Student: How can a nanobody grip a site on Ribonuclease Y that mixes positive charges, aromatic rings and exposed polar backbone?

The target sequence is MERIAAIAESELFTRCLSGIEAAEVDRVFCRHGLPHLLDVARIAWILNLERGCGLRRDVVYAAALLHDIGRAAQYQTGEPHDEAGTRVAVEVLDALPEPLRFSGTDRAAILYAVGGHRGALAGREGDAHEGPATADVLARLIKEADGRSRACFSCAARDACYWSEERKNLSMDI

The starting nanobody is DVQLQESGGGLVQAGGSLRLSCAASGSLSKYYNVGWWRQAPGKEREFVARISRSGSILLADSVKGRFTISIDSAENTLALQMNRLKPEDTAVYYCFAFEDDTYWGQGTQVTVSS

Predicted starting complex, target first:
Amino acid sequence: MERIAAIAESELFTRCLSGIEAAEVDRVFCRHGLPHLLDVARIAWILNLERGCGLRRDVVYAAALLHDIGRAAQYQTGEPHDEAGTRVAVEVLDALPEPLRFSGTDRAAILYAVGGHRGALAGREGDAHEGPATADVLARLIKEADGRSRACFSCAARDACYWSEERKNLSMDI
Amino acid sequence: DVQLQESGGGLVQAGGSLRLSCAASGSLSKYYNVGWWRQAPGKEREFVARISRSGSILLADSVKGRFTISIDSAENTLALQMNRLKPEDTAVYYCFAFEDDTYWGQGTQVTVSS
């Protein structure tokens, strides 16, 4: 978890996160600050353990912390946060102190989880049989955890929310 | 999700003007910001302009003084007035709306000849 502390303390990550929180001060819908990122990380970690996916904890947490970081740019110009997030995630990961950098495989998996297909292009090329394997498992866990992190069962904005009732988390089951 | 439809693109000579319009299937006032991006052939997408829910306007430096962005709340449409057009403004222009995710229109071609 030393790598996760380094990400959370990095200048670029901290600046982007502060920008998101400032833009959301009056948001009535689900916010994307640090509590959200940690919820996604913890839920994805629970799912990883329950399903025996074998993902490393620092890889899961890095993907969760970075998956929404592109919203800082999105709040400024509307740029899709997965695209902006891939760009920011590359810079954050590559700026880590050398002993704390992820392996090429882990870096590619994190970027794929952050940006989907765009993240895959940023992380590696020509690895066709590797494309859906570990990276795809991580991305699916992060996407599922993101959706399940919404506490719709206690949300004051539930009736105004754009999610259908079918998509909402109307019970506490994770 | 909102459906967005652009109109008003076309061919214009350098120095000319065009007005792009973007019709939305849901209220534009619900979104944190709405605006325009563009993409020229062989180039990356480029931010053009946006207006926030609070009325704050941001324009790319390349279009300041030439382009104006506005919302017609009665018609629920977003507009981009483009004046003193240059050949480098040639691109497909995309309307967007952002709150939780960014939604895009299909784009409208603007071609500035000289």

Tutor: It must match charge, shape and hydrogen bonding together. All structures and outcomes here are model predictions, untested by experiment. Numbering runs sequentially along each chain, without an antibody scheme.

Student: What does the first trial, p.Phe98Thr + p.Asp101Pro, do?

Tutor: In the binder's CDR3, Phe98 rests against target Gln74 and Tyr75, while Asp101 grazes Arg71, Gln74 and His81. The pair is expected to reduce affinity. No reliable binding pose emerges; threonine may be too small, or proline may distort the loop.

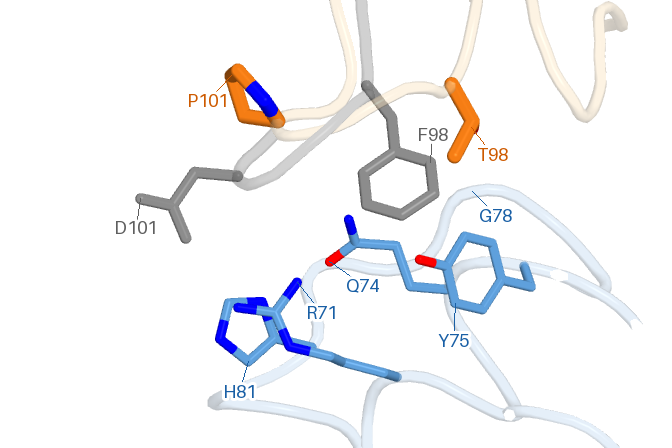
Binder p.Phe98Thr + p.Asp101Pro near target Gln74, Tyr75 and His81, with old side chains gray, new ones orange and target residues blue. Here and below, any dashes link polar atoms that lie close in one sampled model; a bond that most other predictions lack is treated as absent in the text.

Student: And p.Asn33Val + p.Thr102Val?

Tutor: Asn33 in CDR1 hydrogen-bonds to the target's Tyr75 backbone, and Thr102 in CDR3 to Gln74 and the Gly78 backbone. Affinity is expected to fall sharply. The pose is uncertain, but valine's side chain cannot form these bonds.

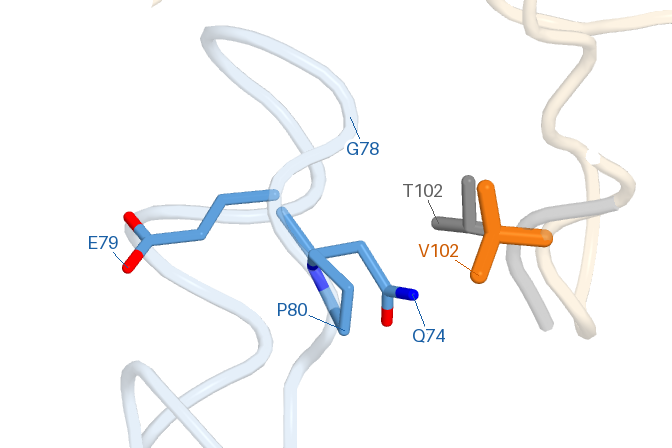
Binder p.Thr102Val beside target Gln74 and Gly78.

Student: What about p.Tyr32Trp + p.Arg50Gly?

Tutor: Tyr32 in CDR1 leans on target Tyr75; Arg50 in CDR2 hydrogen-bonds to the Gln76 backbone. A large reduction in affinity is predicted, with no dependable pose. Glycine removes a bonding side chain, and tryptophan might crowd its neighbors.

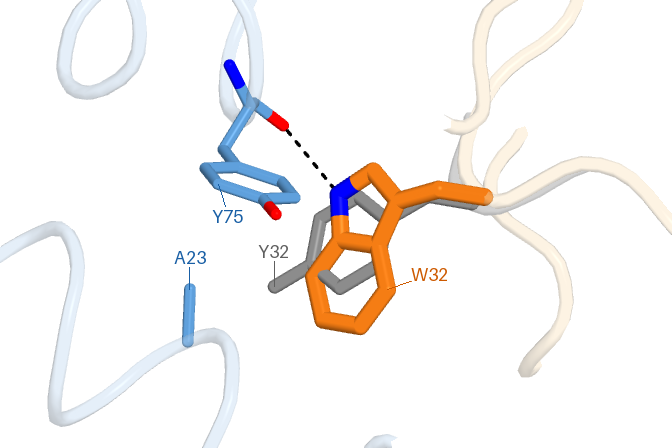
Binder p.Tyr32Trp near target Ala23 and Tyr75.

Student: How does p.Phe98Val + p.Thr102Glu fare?

Tutor: It replaces the ring against target Gln74 and Tyr75 and the hydroxyl group near Gln74 and Gly78. This is expected to reduce affinity greatly. Without a trustworthy pose, I can only suggest that valine is too short or glutamate too long and charged.

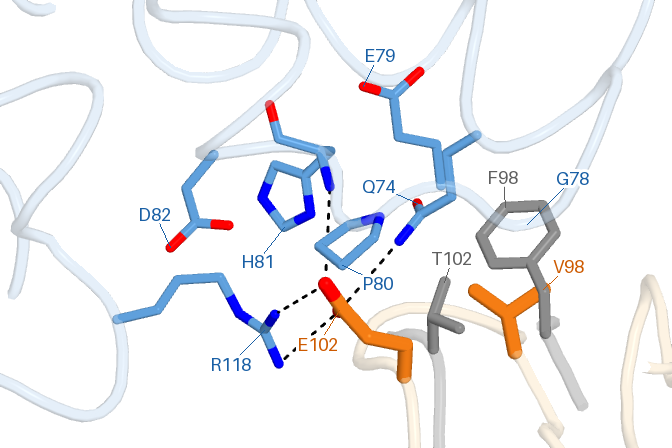
Binder p.Phe98Val + p.Thr102Glu near target Gln74, Gly78 and Glu79.

Student: And p.Tyr32Leu + p.Phe96His?

Tutor: Tyr32 contacts target Tyr75, and Phe96 in CDR3 covers Thr77 and Gly78. Predicted affinity drops steeply, and the placement is unresolved. Losing the tyrosine ring or making position 96 more polar could be responsible.

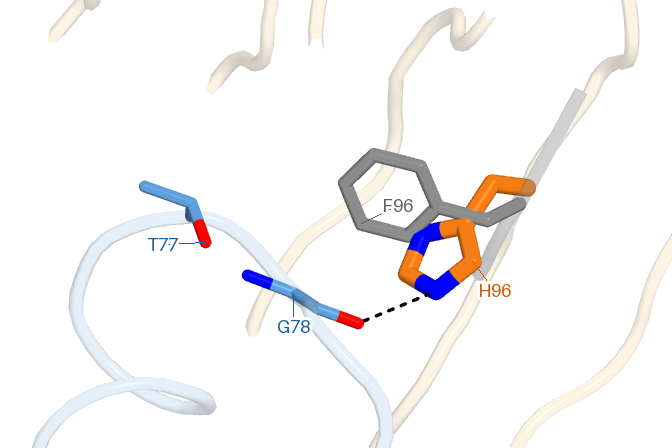
Binder p.Phe96His beside target Thr77 and Gly78.

Student: What happens with p.Leu58Ser + p.Asp100Glu?

Tutor: Leu58 in CDR2 brushes target Gln76 and Thr77. Asp100 in CDR3 forms salt bridges with Arg27, Arg71 and Arg150 and hydrogen bonds with His32 and Tyr162. The combination is expected to reduce affinity. Glu100 keeps all those partners, while Ser58 has no lasting contact, so the contacts explain little.

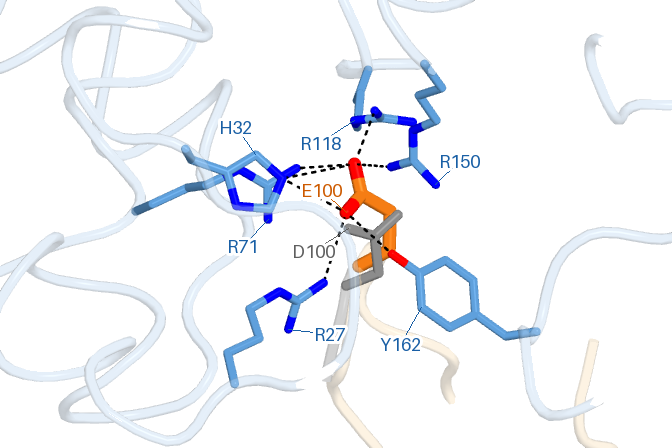
Binder p.Asp100Glu among target Arg27, His32, Arg71, Arg150 and Tyr162.

Student: And p.Asn33Arg + p.Arg50Phe?

Tutor: The original residues bond to the target backbone at Tyr75 and Gln76, respectively. Lower affinity is expected, and no convincing pose appears. Phenylalanine cannot replace arginine's hydrogen bond, and Arg33 may fit poorly.

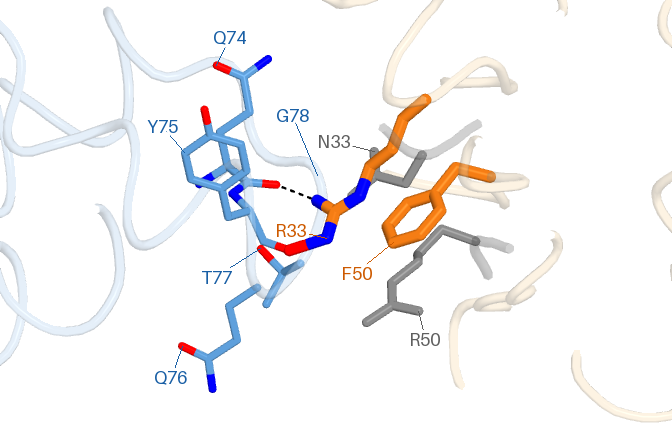
Binder p.Asn33Arg + p.Arg50Phe near target Tyr75 and Gln76.

Student: What of p.Phe96Asp + p.Asp101Asn?

Tutor: Phe96 lies over target Thr77 and Gly78; Asp101 makes only glancing contacts. Together these substitutions are expected to reduce affinity severely. The pose is unreliable, but burying a charge where a ring sat would plausibly be costly.

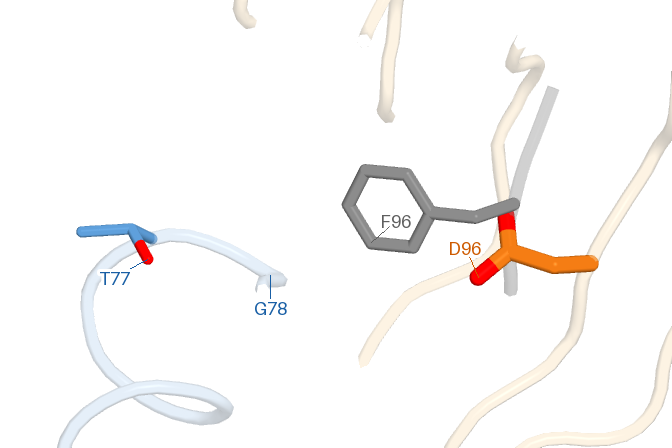
Binder p.Phe96Asp beside target Thr77 and Gly78.

Student: And p.Asp101Asn alone?

Tutor: Asp101 skims target Arg71, Gln74 and His81. Expected affinity is essentially unchanged. Asn101 still skims Gln74 and His81, so the charge seems dispensable, which points to Asp96 as the previous trial's problem.

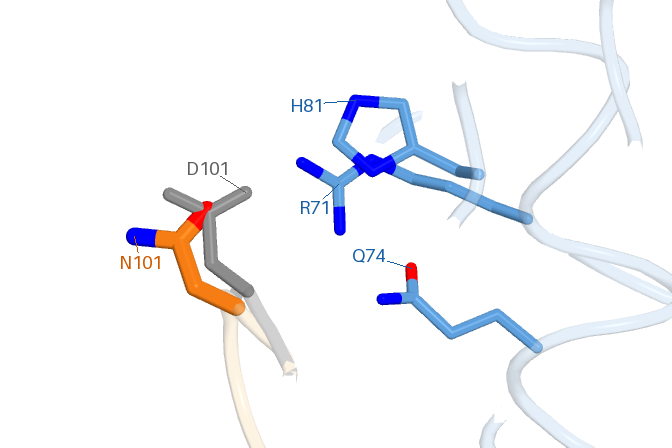
Binder p.Asp101Asn near target Arg71, Gln74 and His81.

Student: What does p.Lys30Ser + p.Asp101Glu do?

Tutor: Lys30 in CDR1 has no persistent target contact, and Asp101 is peripheral. The pair is expected to enhance affinity and is carried forward as the best design so far. Ser30 stays clear of the target and Glu101 merely grazes Gln74, leaving the gain unexplained.

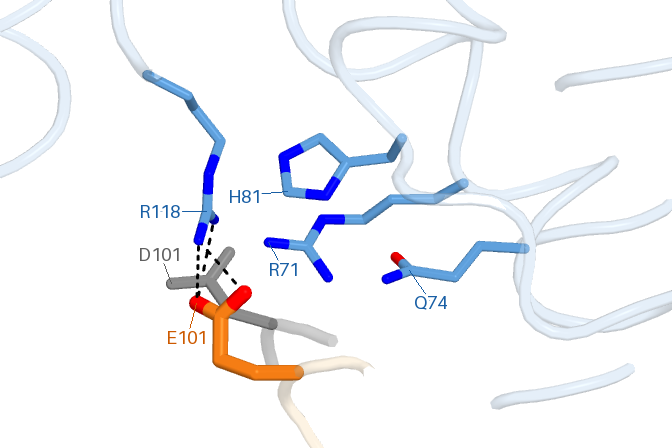
Binder p.Asp101Glu near target Arg71, Gln74 and His81.

Student: On that design, what about p.Phe98Met?

Tutor: Phe98 sits against target Gln74 and Tyr75. This substitution is expected to enhance affinity, so it is kept. Met98 holds both contacts, and binder Asp100 regains a salt bridge to target Arg71 that had lapsed in the preceding design. Flexible methionine may let the loop settle while supplying reach that threonine and valine lack.

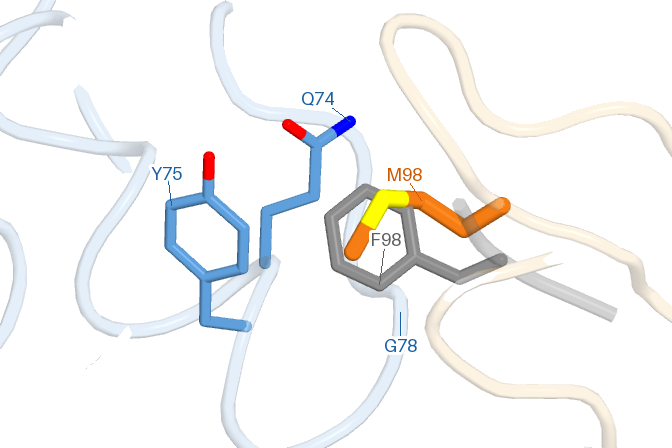
Binder p.Phe98Met beside target Gln74, Tyr75 and Gly78.

Student: And p.Phe96Leu + p.Asp100Thr?

Tutor: Phe96 covers target Thr77 and Gly78, while Asp100 now pairs with Arg27 and Arg71 and bonds to Tyr162. Against the best design so far, affinity is expected to decline. Leu96 loses Thr77, although Met98 picks up Gly78. Neutral Thr100 hydrogen-bonds to Arg27 but forms no salt bridges. Either loss could matter.

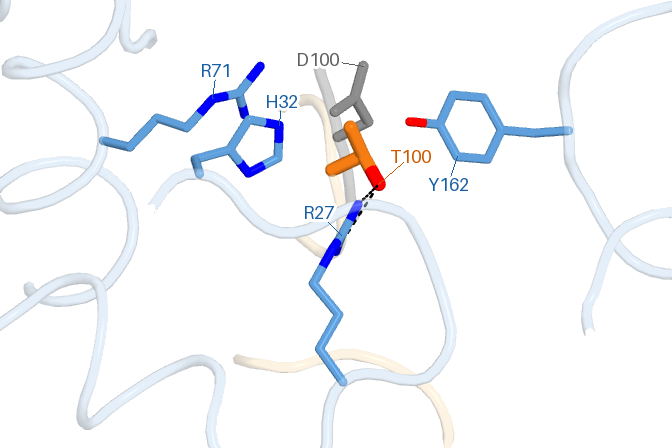
Binder p.Asp100Thr near target Arg27, Arg71 and Tyr162.

Student: How about p.Asn33Tyr + p.Leu58Met?

Tutor: Asn33 bonds to the target's Tyr75 backbone, and Leu58 lightly touches Gln76 and Thr77. These are expected to reduce affinity substantially. Tyr33 keeps the bond and presses against Tyr75 and Gln76, while Met58 brushes Gln76. Despite other new contacts, binder Phe96 loses Thr77, and Asp100 loses its bonds to Arg27 and Tyr162. The added bulk may shift the binder.

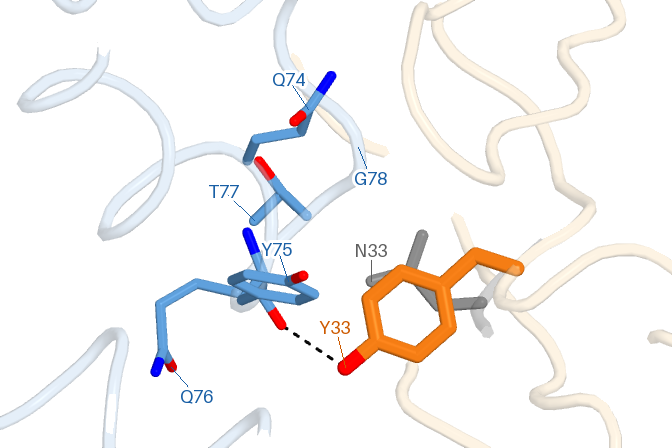
Binder p.Asn33Tyr beside target Tyr75 and Gln76.

Student: And p.Tyr32Met + p.Asn33His?

Tutor: Both original residues engage target Tyr75, by packing and hydrogen bonding respectively. Expected affinity is far lower. Both replacements pack against Tyr75, and His33 retains the bond. Binder Glu99 gains target Phe29 and Tyr162 while Asp100 loses Arg27, as in the previous trial, so a ring at 33 may displace CDR3, though Met32 could contribute.

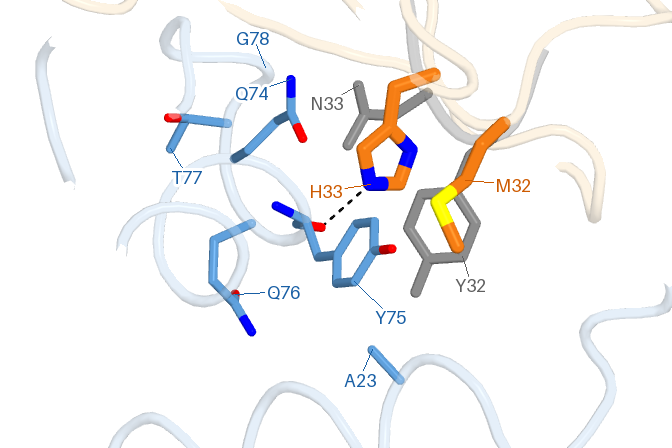
Binder p.Tyr32Met + p.Asn33His near target Tyr75 and Gln76.

Student: What about p.Asn33Leu + p.Asp100Glu?

Tutor: Asn33 bonds to the target's Tyr75 backbone; Asp100 engages Arg27, Arg71 and Tyr162. This pair is expected to enhance affinity and is retained. Leu33 trades the hydrogen bond for packing against Tyr75 and Thr77. Glu100 gives up Arg27 but keeps Arg71 and Tyr162, adding a salt bridge to Arg150 and hydrogen bonds to His32 and Gln74. Nonpolar fit and longer reach may both help, but neither is isolated, and Glu100 earlier accompanied a predicted loss.

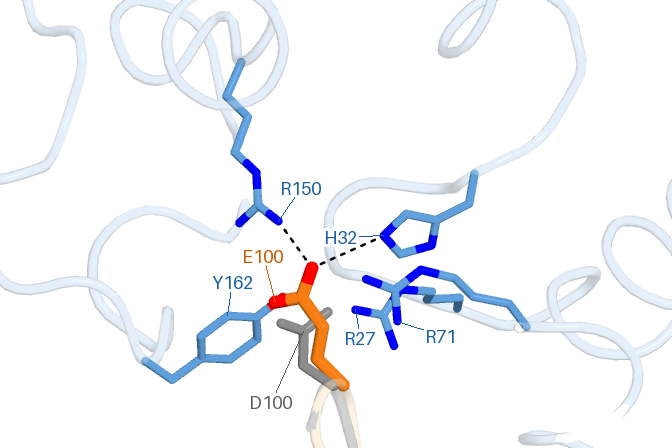
Binder p.Asp100Glu among target His32, Arg71, Arg150 and Tyr162.

Student: Which design is best overall?

Tutor: The one with p.Lys30Ser + p.Asn33Leu + p.Phe98Met + p.Asp100Glu + p.Asp101Glu. Its interface is confidently modelled, and its predicted affinity is far above the starting design's.

Its sequence is DVQLQESGGGLVQAGGSLRLSCAASGSLSSYYLVGWWRQAPGKEREFVARISRSGSILLADSVKGRFTISIDSAENTLALQMNRLKPEDTAVYYCFAMEEETYWGQGTQVTVSS

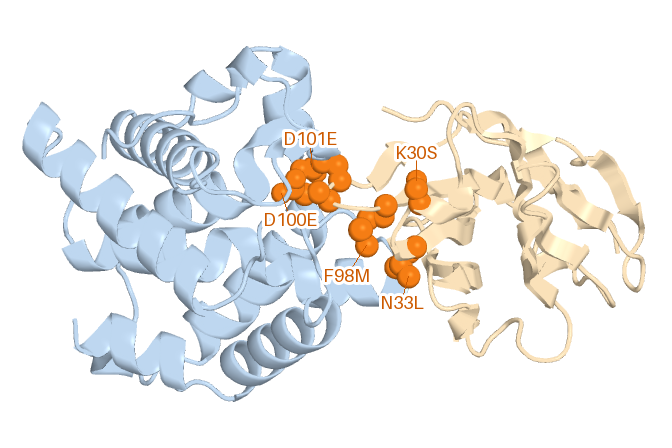
The final complex, with the target pale blue, the binder pale orange and side chains that differ from the start as orange spheres.

Student: So what does this target want?

Tutor: The predictions favor acids at binder positions 99 and 100, facing target Arg27, Arg71 and Arg150. They favor packing along the target's Gln74 to Pro80 stretch from Tyr32, Leu33, Phe96 and flexible Met98, supported by framework Trp37, Phe47 and Trp104. Arg50 and Thr102 supply hydrogen bonds, while position 101 tolerates asparagine or glutamate.

Although mostly inferred from paired substitutions, the things to avoid are rings at 33, polar or charged groups at 96, short side chains at 98, a neutral residue at 100, and losing the hydrogen-bonding groups at 50 and 102.